# Nanobody against an eL8/eL30/eS12/Gadd45 domain protein

The target is a ribosomal protein eL8/eL30/eS12/Gadd45 domain-containing protein from Gemmatimonadota.

Target sequence: MIGMDAAQQRKLVGLIGLGVRGRGAIIGVQQVREAARRGKLHLAIAAPDASSNSLEKVLPLLHARGITVVAGPSAVELGSAAGREATAVIGIVDKGLAKGIRALSLGPMPDTRRDGEELG

Starting nanobody: QVQLVESGGGLVQSGDSLRLSCTASGRTYFINVMGWYRQAPGKRRELVADILTDGIANYADSVKGRFTISRDNTKDTVYLQMNSLKPEDTAVYYCNAQNVLRGKSYWGKGTQVTVSS

The structures and binding effects on this page are all computed, not measured, and only experiments could confirm them. Residues are numbered sequentially along each chain, not by an antibody scheme.

## 1. Round 1: L52R

The first template is the starting nanobody. L52, in its CDR2, only brushes the target's T68 and L106. The substitution puts a long, positively charged arginine there.

The L52R variant, set against the template, is predicted to be a weaker binder of the target, so the template stays as it is. R52 does pack against the target's L106, but the pose shifts, and neighbouring contacts go: N32 with the backbone of V69, T53 with I67, and the backbone hydrogen bond from D54 to T68. A charged side chain probably suits this partly nonpolar spot poorly.

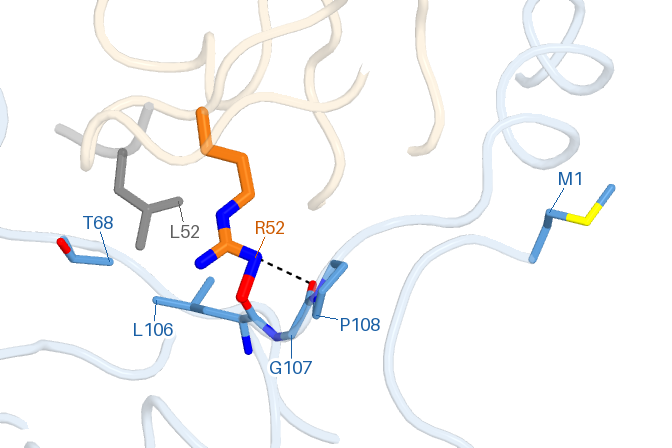
L52R close-up, with the old side chain in gray, the new one in orange and target residues, including T68 and L106, in blue. These views use one predicted model apiece and draw its polar contacts as dashes; a bond that most other predictions lack is treated as absent in the text.

## 2. Round 2: D54Q

D54, also in CDR2, has several links to the target: a salt bridge with R102, and packing and hydrogen bonds, one of them from its backbone, to T68. Glutamine is polar but uncharged.

Swap in D54Q and the binder ends up far weaker by prediction; the template is kept. The model no longer settles on a reliable placement, so there are no new contacts to read. The likely reason is the lost negative charge, which leaves the target's R102 without its partner.

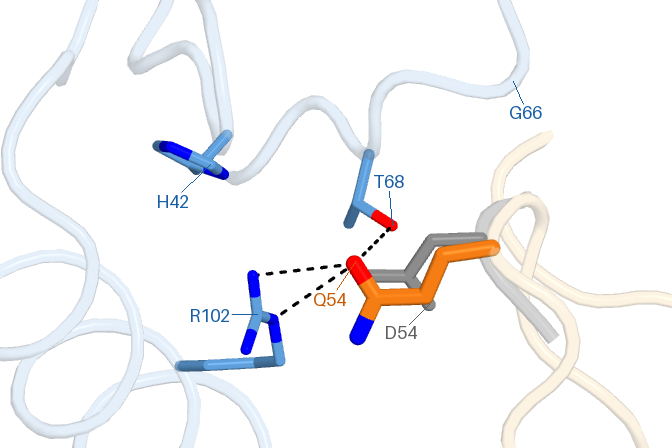
D54Q close-up, with the target's H42, G66, T68 and R102.

## 3. Round 3: R102K

The binder's own R102, in CDR3, hydrogen-bonds through its side chain to the backbone of the target's P48 and A50. Lysine is also long and positively charged.

Predicted binding strength for the R102K variant seems level with the template's, and the substitution is not carried forward. K102 keeps the link to the backbone of P48 but not the one to A50. The pose shifts, binder L52 now packs on the target's R102, and F30 no longer packs on L55. Similar length and the same charge may be enough to hold this position.

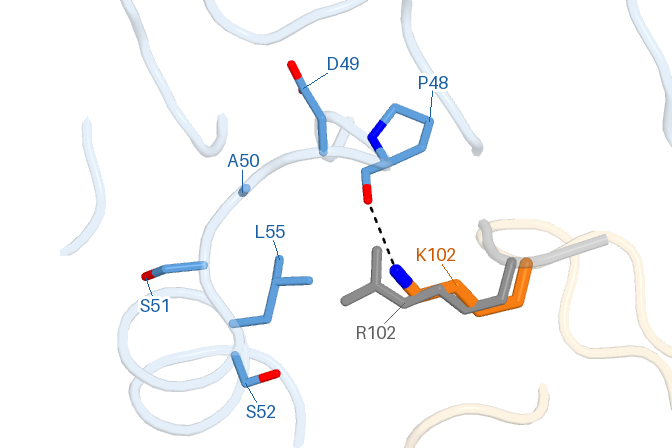
R102K close-up, with target residues from P48 to S52 and L55.

## 4. Round 4: D50L

D50 in CDR2 makes no steady contact with the target. The substitution replaces its charge with a nonpolar leucine.

Compared with the template, the D50L variant is predicted to be a stronger binder of the target, and it becomes the new template. L50 itself touches the target's M109 only lightly. The pose shifts, and binder L52 now packs on the target's R102. A nonpolar side chain is probably more at ease beside a methionine than an aspartate is.

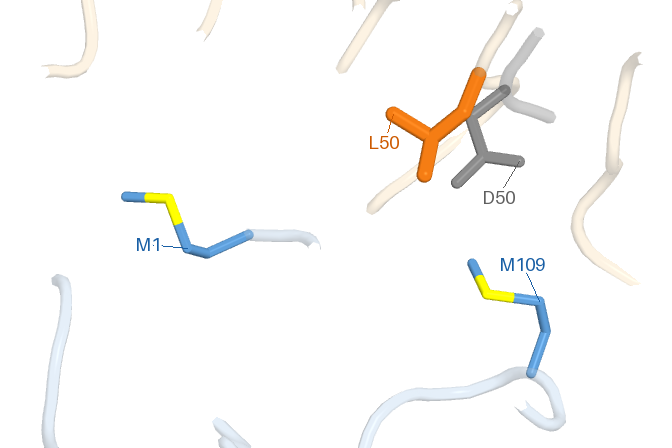
D50L close-up, with the target's M1 and M109.

## 5. Round 5: L50F

The new leucine is now tested against phenylalanine, which is larger and aromatic. L50 has only its light touch on the target's M109 to lose.

Swap in L50F and the binder is expected to bind just like the template, which stays in place. F50 makes no steady contact with the target. Both side chains are nonpolar, and that shared character may matter more here than the exact shape.

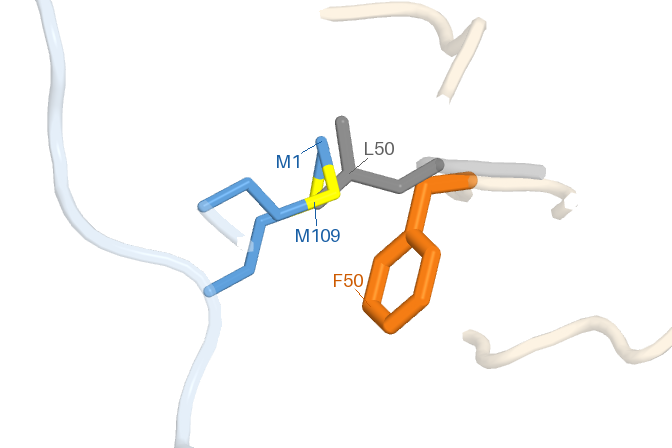
L50F close-up, with the target's M1 and M109.

## 6. Round 6: I31Q

I31 in CDR1 grazes the target's H63 and touches nothing else. Glutamine makes the position polar.

Modelled binding strength for the I31Q variant seems level with the template's, so I31 stays. Q31 has no steady contact with the target. The position sits at the margin of the interface, so a change of polarity probably has little to act on.

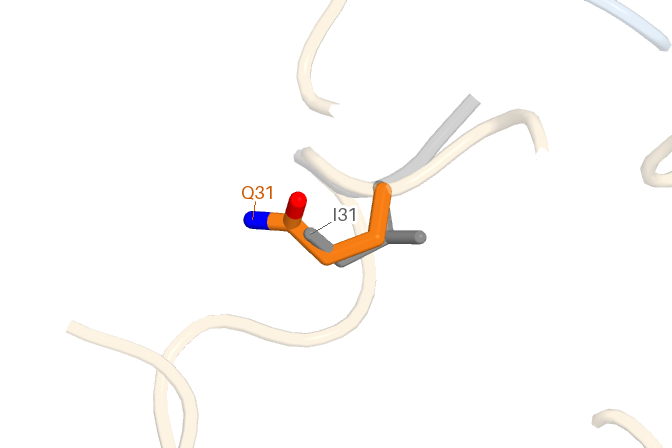
I31Q close-up, where no target residue is close enough to be drawn.

## 7. Round 7: S105Y

S105 in CDR3 makes no steady contact with the target. Tyrosine brings a large aromatic ring to the position.

The S105Y variant, set against the template, is predicted to be an equivalent binder of the target, and it is not adopted. Y105 does pack on the target's I2. The contacts don't show why this addition brings no expected gain.

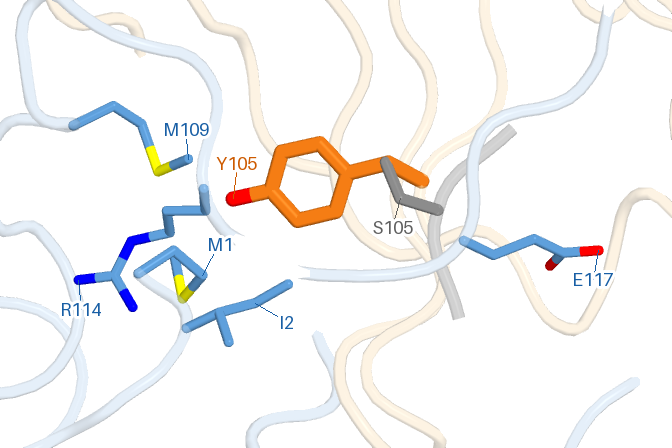
S105Y close-up, with target residues including M1, I2 and M109.

## 8. Round 8: L52P

Position 52 comes up again. On the current template, L52 packs on the target's T68, R102 and L106. Proline is smaller and more rigid, but still nonpolar.

Swap in L52P and the binder ends up level with the template in predicted strength; L52 is kept. P52 holds on to L106 alone, while nearby D54 packs on T68 and the backbone of I56 hydrogen-bonds to the target's R102. Staying nonpolar next to L106 may be what spares this variant the predicted loss seen with R52.

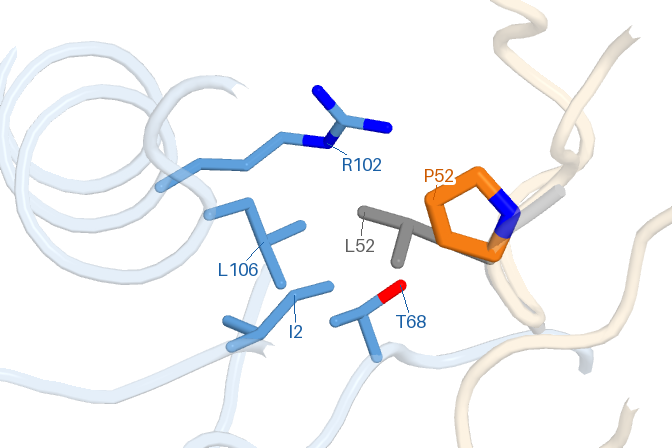
L52P close-up, with the target's I2, T68, R102 and L106.

## 9. Round 9: S105D

S105, still without a steady target contact, is now replaced by a negatively charged aspartate.

Predicted binding strength for the S105D variant seems higher than the template's, and D105 is carried forward. D105 packs on the target's M1, and Y94 in the binder's framework gains packing on L119. D105 also lies close to the target's E117, a like charge that would normally count against it. The contacts therefore don't fully explain the predicted gain.

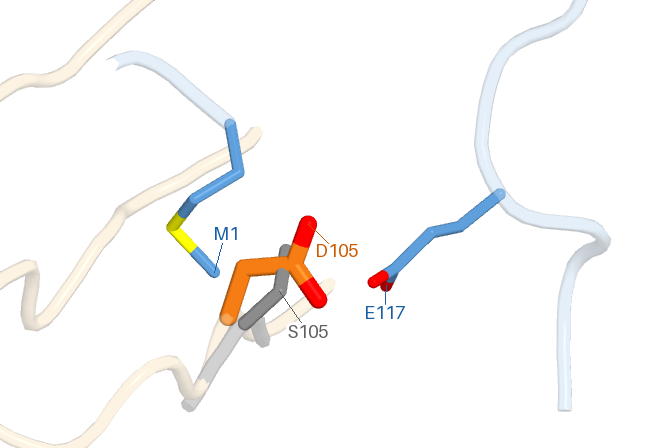
S105D close-up, with the target's M1 and E117.

## 10. Round 10: D54N

D54 keeps its salt bridge with the target's R102 and its hydrogen bonds to T68, and its backbone now also bonds with that of G66. Asparagine is nearly the same size but has no charge.

The D54N variant is predicted to be a far weaker binder of the target than the template, which stays unchanged. As with glutamine in round 2, the model finds no placement it can trust. With size almost constant, the missing charge is the likeliest cause.

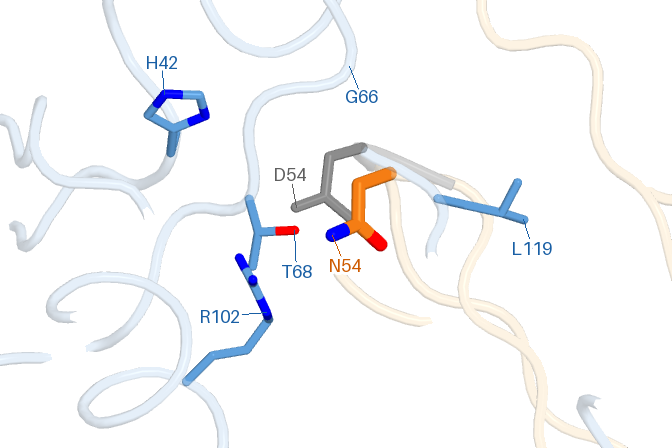
D54N close-up, with target residues including G66, T68 and R102.

## 11. Round 11: R102T

The binder's R102 still hydrogen-bonds to the backbone of the target's P48 and A50. Threonine is short and uncharged.

Swap in R102T and the binder is expected to be weaker, so R102 remains. T102 has no steady contact with the target. The pose shifts: V100 gains packing on V69, but F30 loses L59, L52 loses T68, and R44 loses its salt bridge with D115. Threonine is probably too short to do what arginine or lysine can do here.

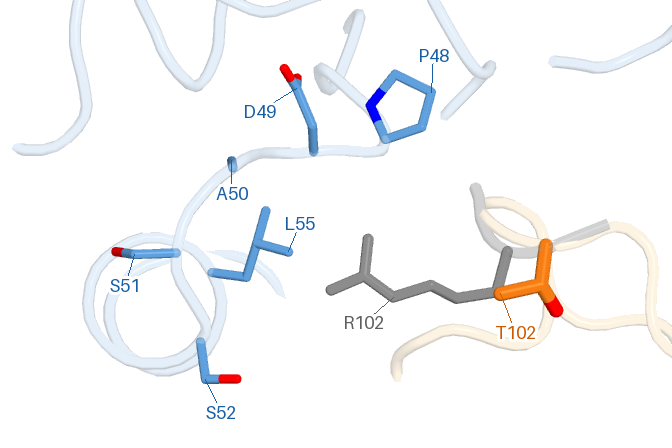
R102T close-up, with target residues from P48 to S52 and L55.

## 12. Round 12: Y29F

Y29 in CDR1 packs on the target's E56, L59, P60 and H63 and hydrogen-bonds to E56. Phenylalanine keeps the ring and drops the hydroxyl.

Computed binding strength for the Y29F variant seems level with the template's, and Y29 is kept. F29 packs on the same four residues without the hydrogen bond. Farther away, R44 loses its salt bridge with D115 and Y94 its packing on L119, while D105 is no longer close to E117. The aromatic ring probably does most of the work here.

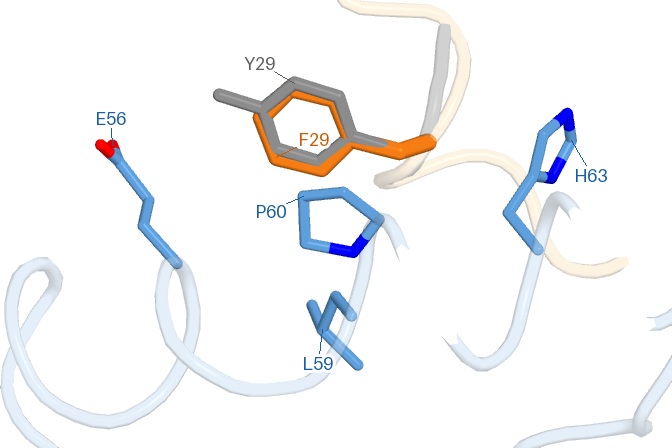
Y29F close-up, with the target's E56, L59, P60 and H63.

## 13. Round 13: F30W

Next to it, F30 packs on the target's L55 and L59. Tryptophan is a larger aromatic that can also hydrogen-bond.

Set against the template, the F30W variant is predicted to be a far stronger binder of the target, and it becomes the new template. W30 packs on S52, L55, E56 and L59 and hydrogen-bonds to E56. Binder R102 gains a hydrogen bond to S52, and L101 trades L55 for L59, while the R44 and Y94 contacts with D115 and L119 are lost. The broader ring and added polar contact likely suit this mixed surface.

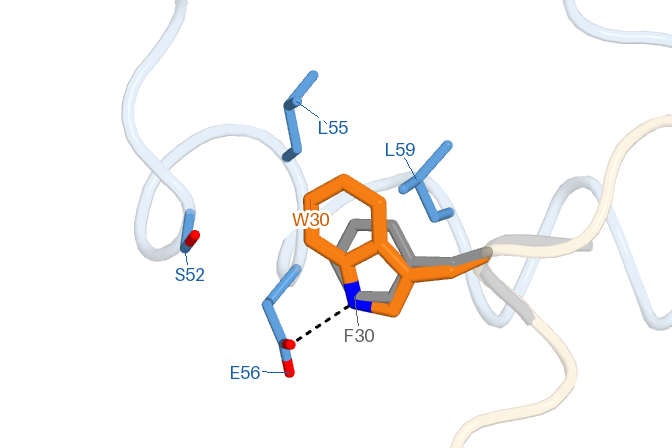
F30W close-up, with the target's S52, L55, E56 and L59.

## 14. Round 14: L50D

This substitution restores the original aspartate at position 50, where L50 now packs on the target's M109.

Swap in L50D and the binder ends up weaker by prediction; the template keeps L50. D50 has no steady contact with the target. In a shifted pose, Y37 packs on R114 and D105 forms a salt bridge with it, but L52 loses T68 and R102, and D54 no longer packs on R102. As in round 4, the charge seems a poor match for the surroundings of M109.

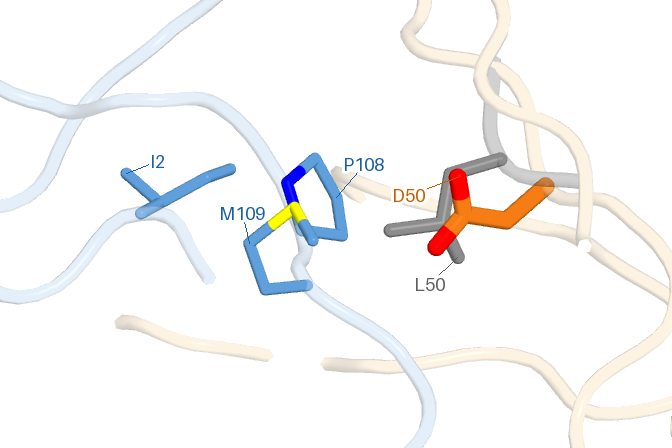
L50D close-up, with the target's I2, P108 and M109.

## 15. Round 15: I56G

I56 in CDR2 packs on the target's R102. Glycine removes the side chain altogether.

Predicted binding strength for the I56G variant seems level with the template's, and I56 stays. G56 only skims the target's R102 and L106. The isoleucine side chain probably contributes little at this position.

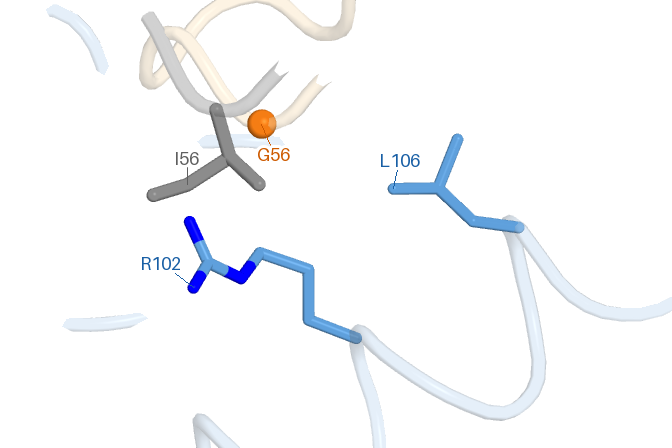
I56G close-up, with the target's R102 and L106.

## 16. Round 16: V100Y

V100 in CDR3 lies lightly against the target's M1, I2, V69 and A71. Tyrosine is much bulkier.

The V100Y variant, set against the template, is predicted to be a weaker binder of the target, and V100 is retained. Y100 packs on I2, but the pose shifts. Q98 loses its hydrogen bond to the backbone of I2, L101 its packing on L59, and D54 its packing on R102. The larger side chain probably fits poorly and disturbs its neighbours.

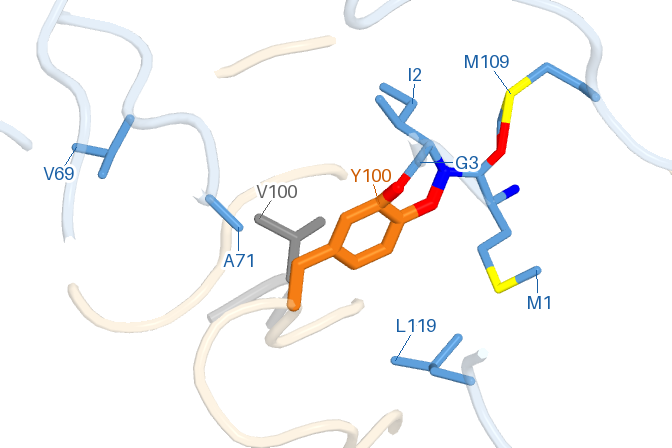
V100Y close-up, with target residues including M1, I2, V69 and A71.

## 17. Round 17: T53E

T53 in CDR2 packs on the target's G66 and I67, and its backbone hydrogen-bonds to T68. Glutamate is longer and negatively charged.

Swap in T53E and the binder is expected to be weaker, so T53 stays. E53 packs on G66 only, L52 loses T68, and D54 no longer packs on R102. A charge beside nonpolar I67 is a likely drawback.

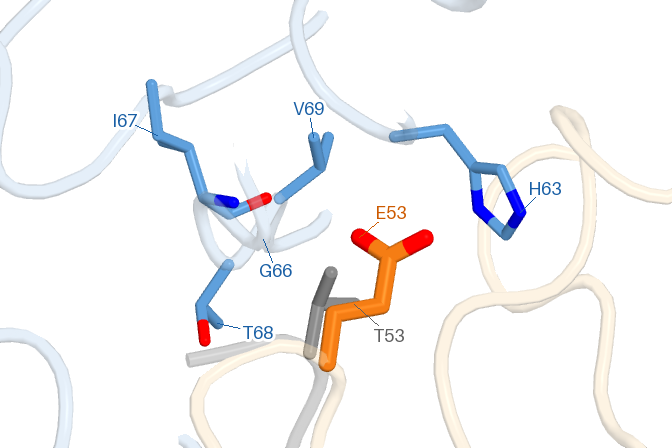
T53E close-up, with the target's H63, G66, I67, T68 and V69.

## 18. Round 18: D54Q

The substitution from round 2 returns on the current template, where D54 has its salt bridge with the target's R102, packs on it, and hydrogen-bonds to T68.

Modelled binding strength for the D54Q variant seems lower than the template's, and D54 is kept. This time the pose is readable: Q54 hydrogen-bonds to R102, T68 and the backbone of H42, and packs on I67, T68 and R102. L101 loses its packing on L59. Even many polar contacts apparently don't make up for the lost charge pairing.

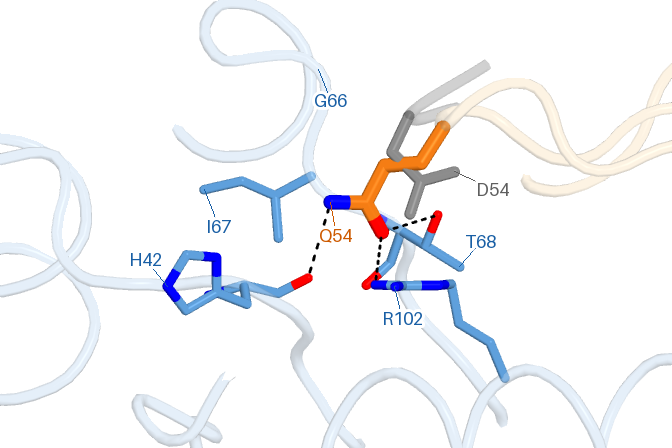
D54Q close-up, with the target's H42, G66, I67, T68 and R102.

## The final design

The overall best is the template from round 13, which carries D50L, S105D and F30W. It is predicted to bind far more strongly than the starting nanobody.

Final nanobody: QVQLVESGGGLVQSGDSLRLSCTASGRTYWINVMGWYRQAPGKRRELVALILTDGIANYADSVKGRFTISRDNTKDTVYLQMNSLKPEDTAVYYCNAQNVLRGKDYWGKGTQVTVSS

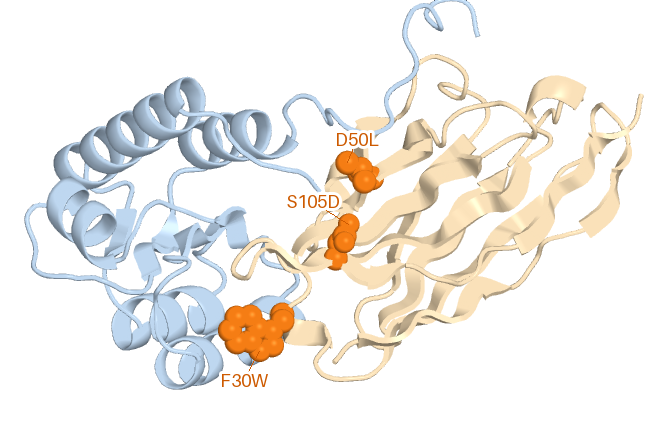
The whole final complex, with the target in pale blue, the binder in pale orange and the side chains that differ from the start as orange spheres.

## What this target wants from a binder

The predictions favor a negative charge at position 54, facing the target's R102. Both neutral replacements are predicted to weaken binding, glutamine on two templates, so aspartate is best left alone.

In CDR1, they favor aromatic side chains against the target's helix around S52 to H63. Tryptophan at 30 brings the one large predicted gain, while position 29 appears to need its ring more than its hydroxyl. R27, paired with the target's E56, is untested.

At position 102, the binder needs a long, positively charged side chain to reach the backbone near P48; arginine and lysine look equivalent, and threonine falls short. Position 50, near M109, favors a nonpolar residue over aspartate. Position 52 tolerates leucine or proline but not arginine. Threonine at 53 is preferred to glutamate, and valine at 100 to bulky tyrosine.

Aspartate at 105 is predicted to help, for reasons the contacts leave unclear. Positions 31 and 56 tolerate the one change tried at each. The main things to avoid are neutralizing D54, placing charges at 50, 52 or 53, and crowding position 100.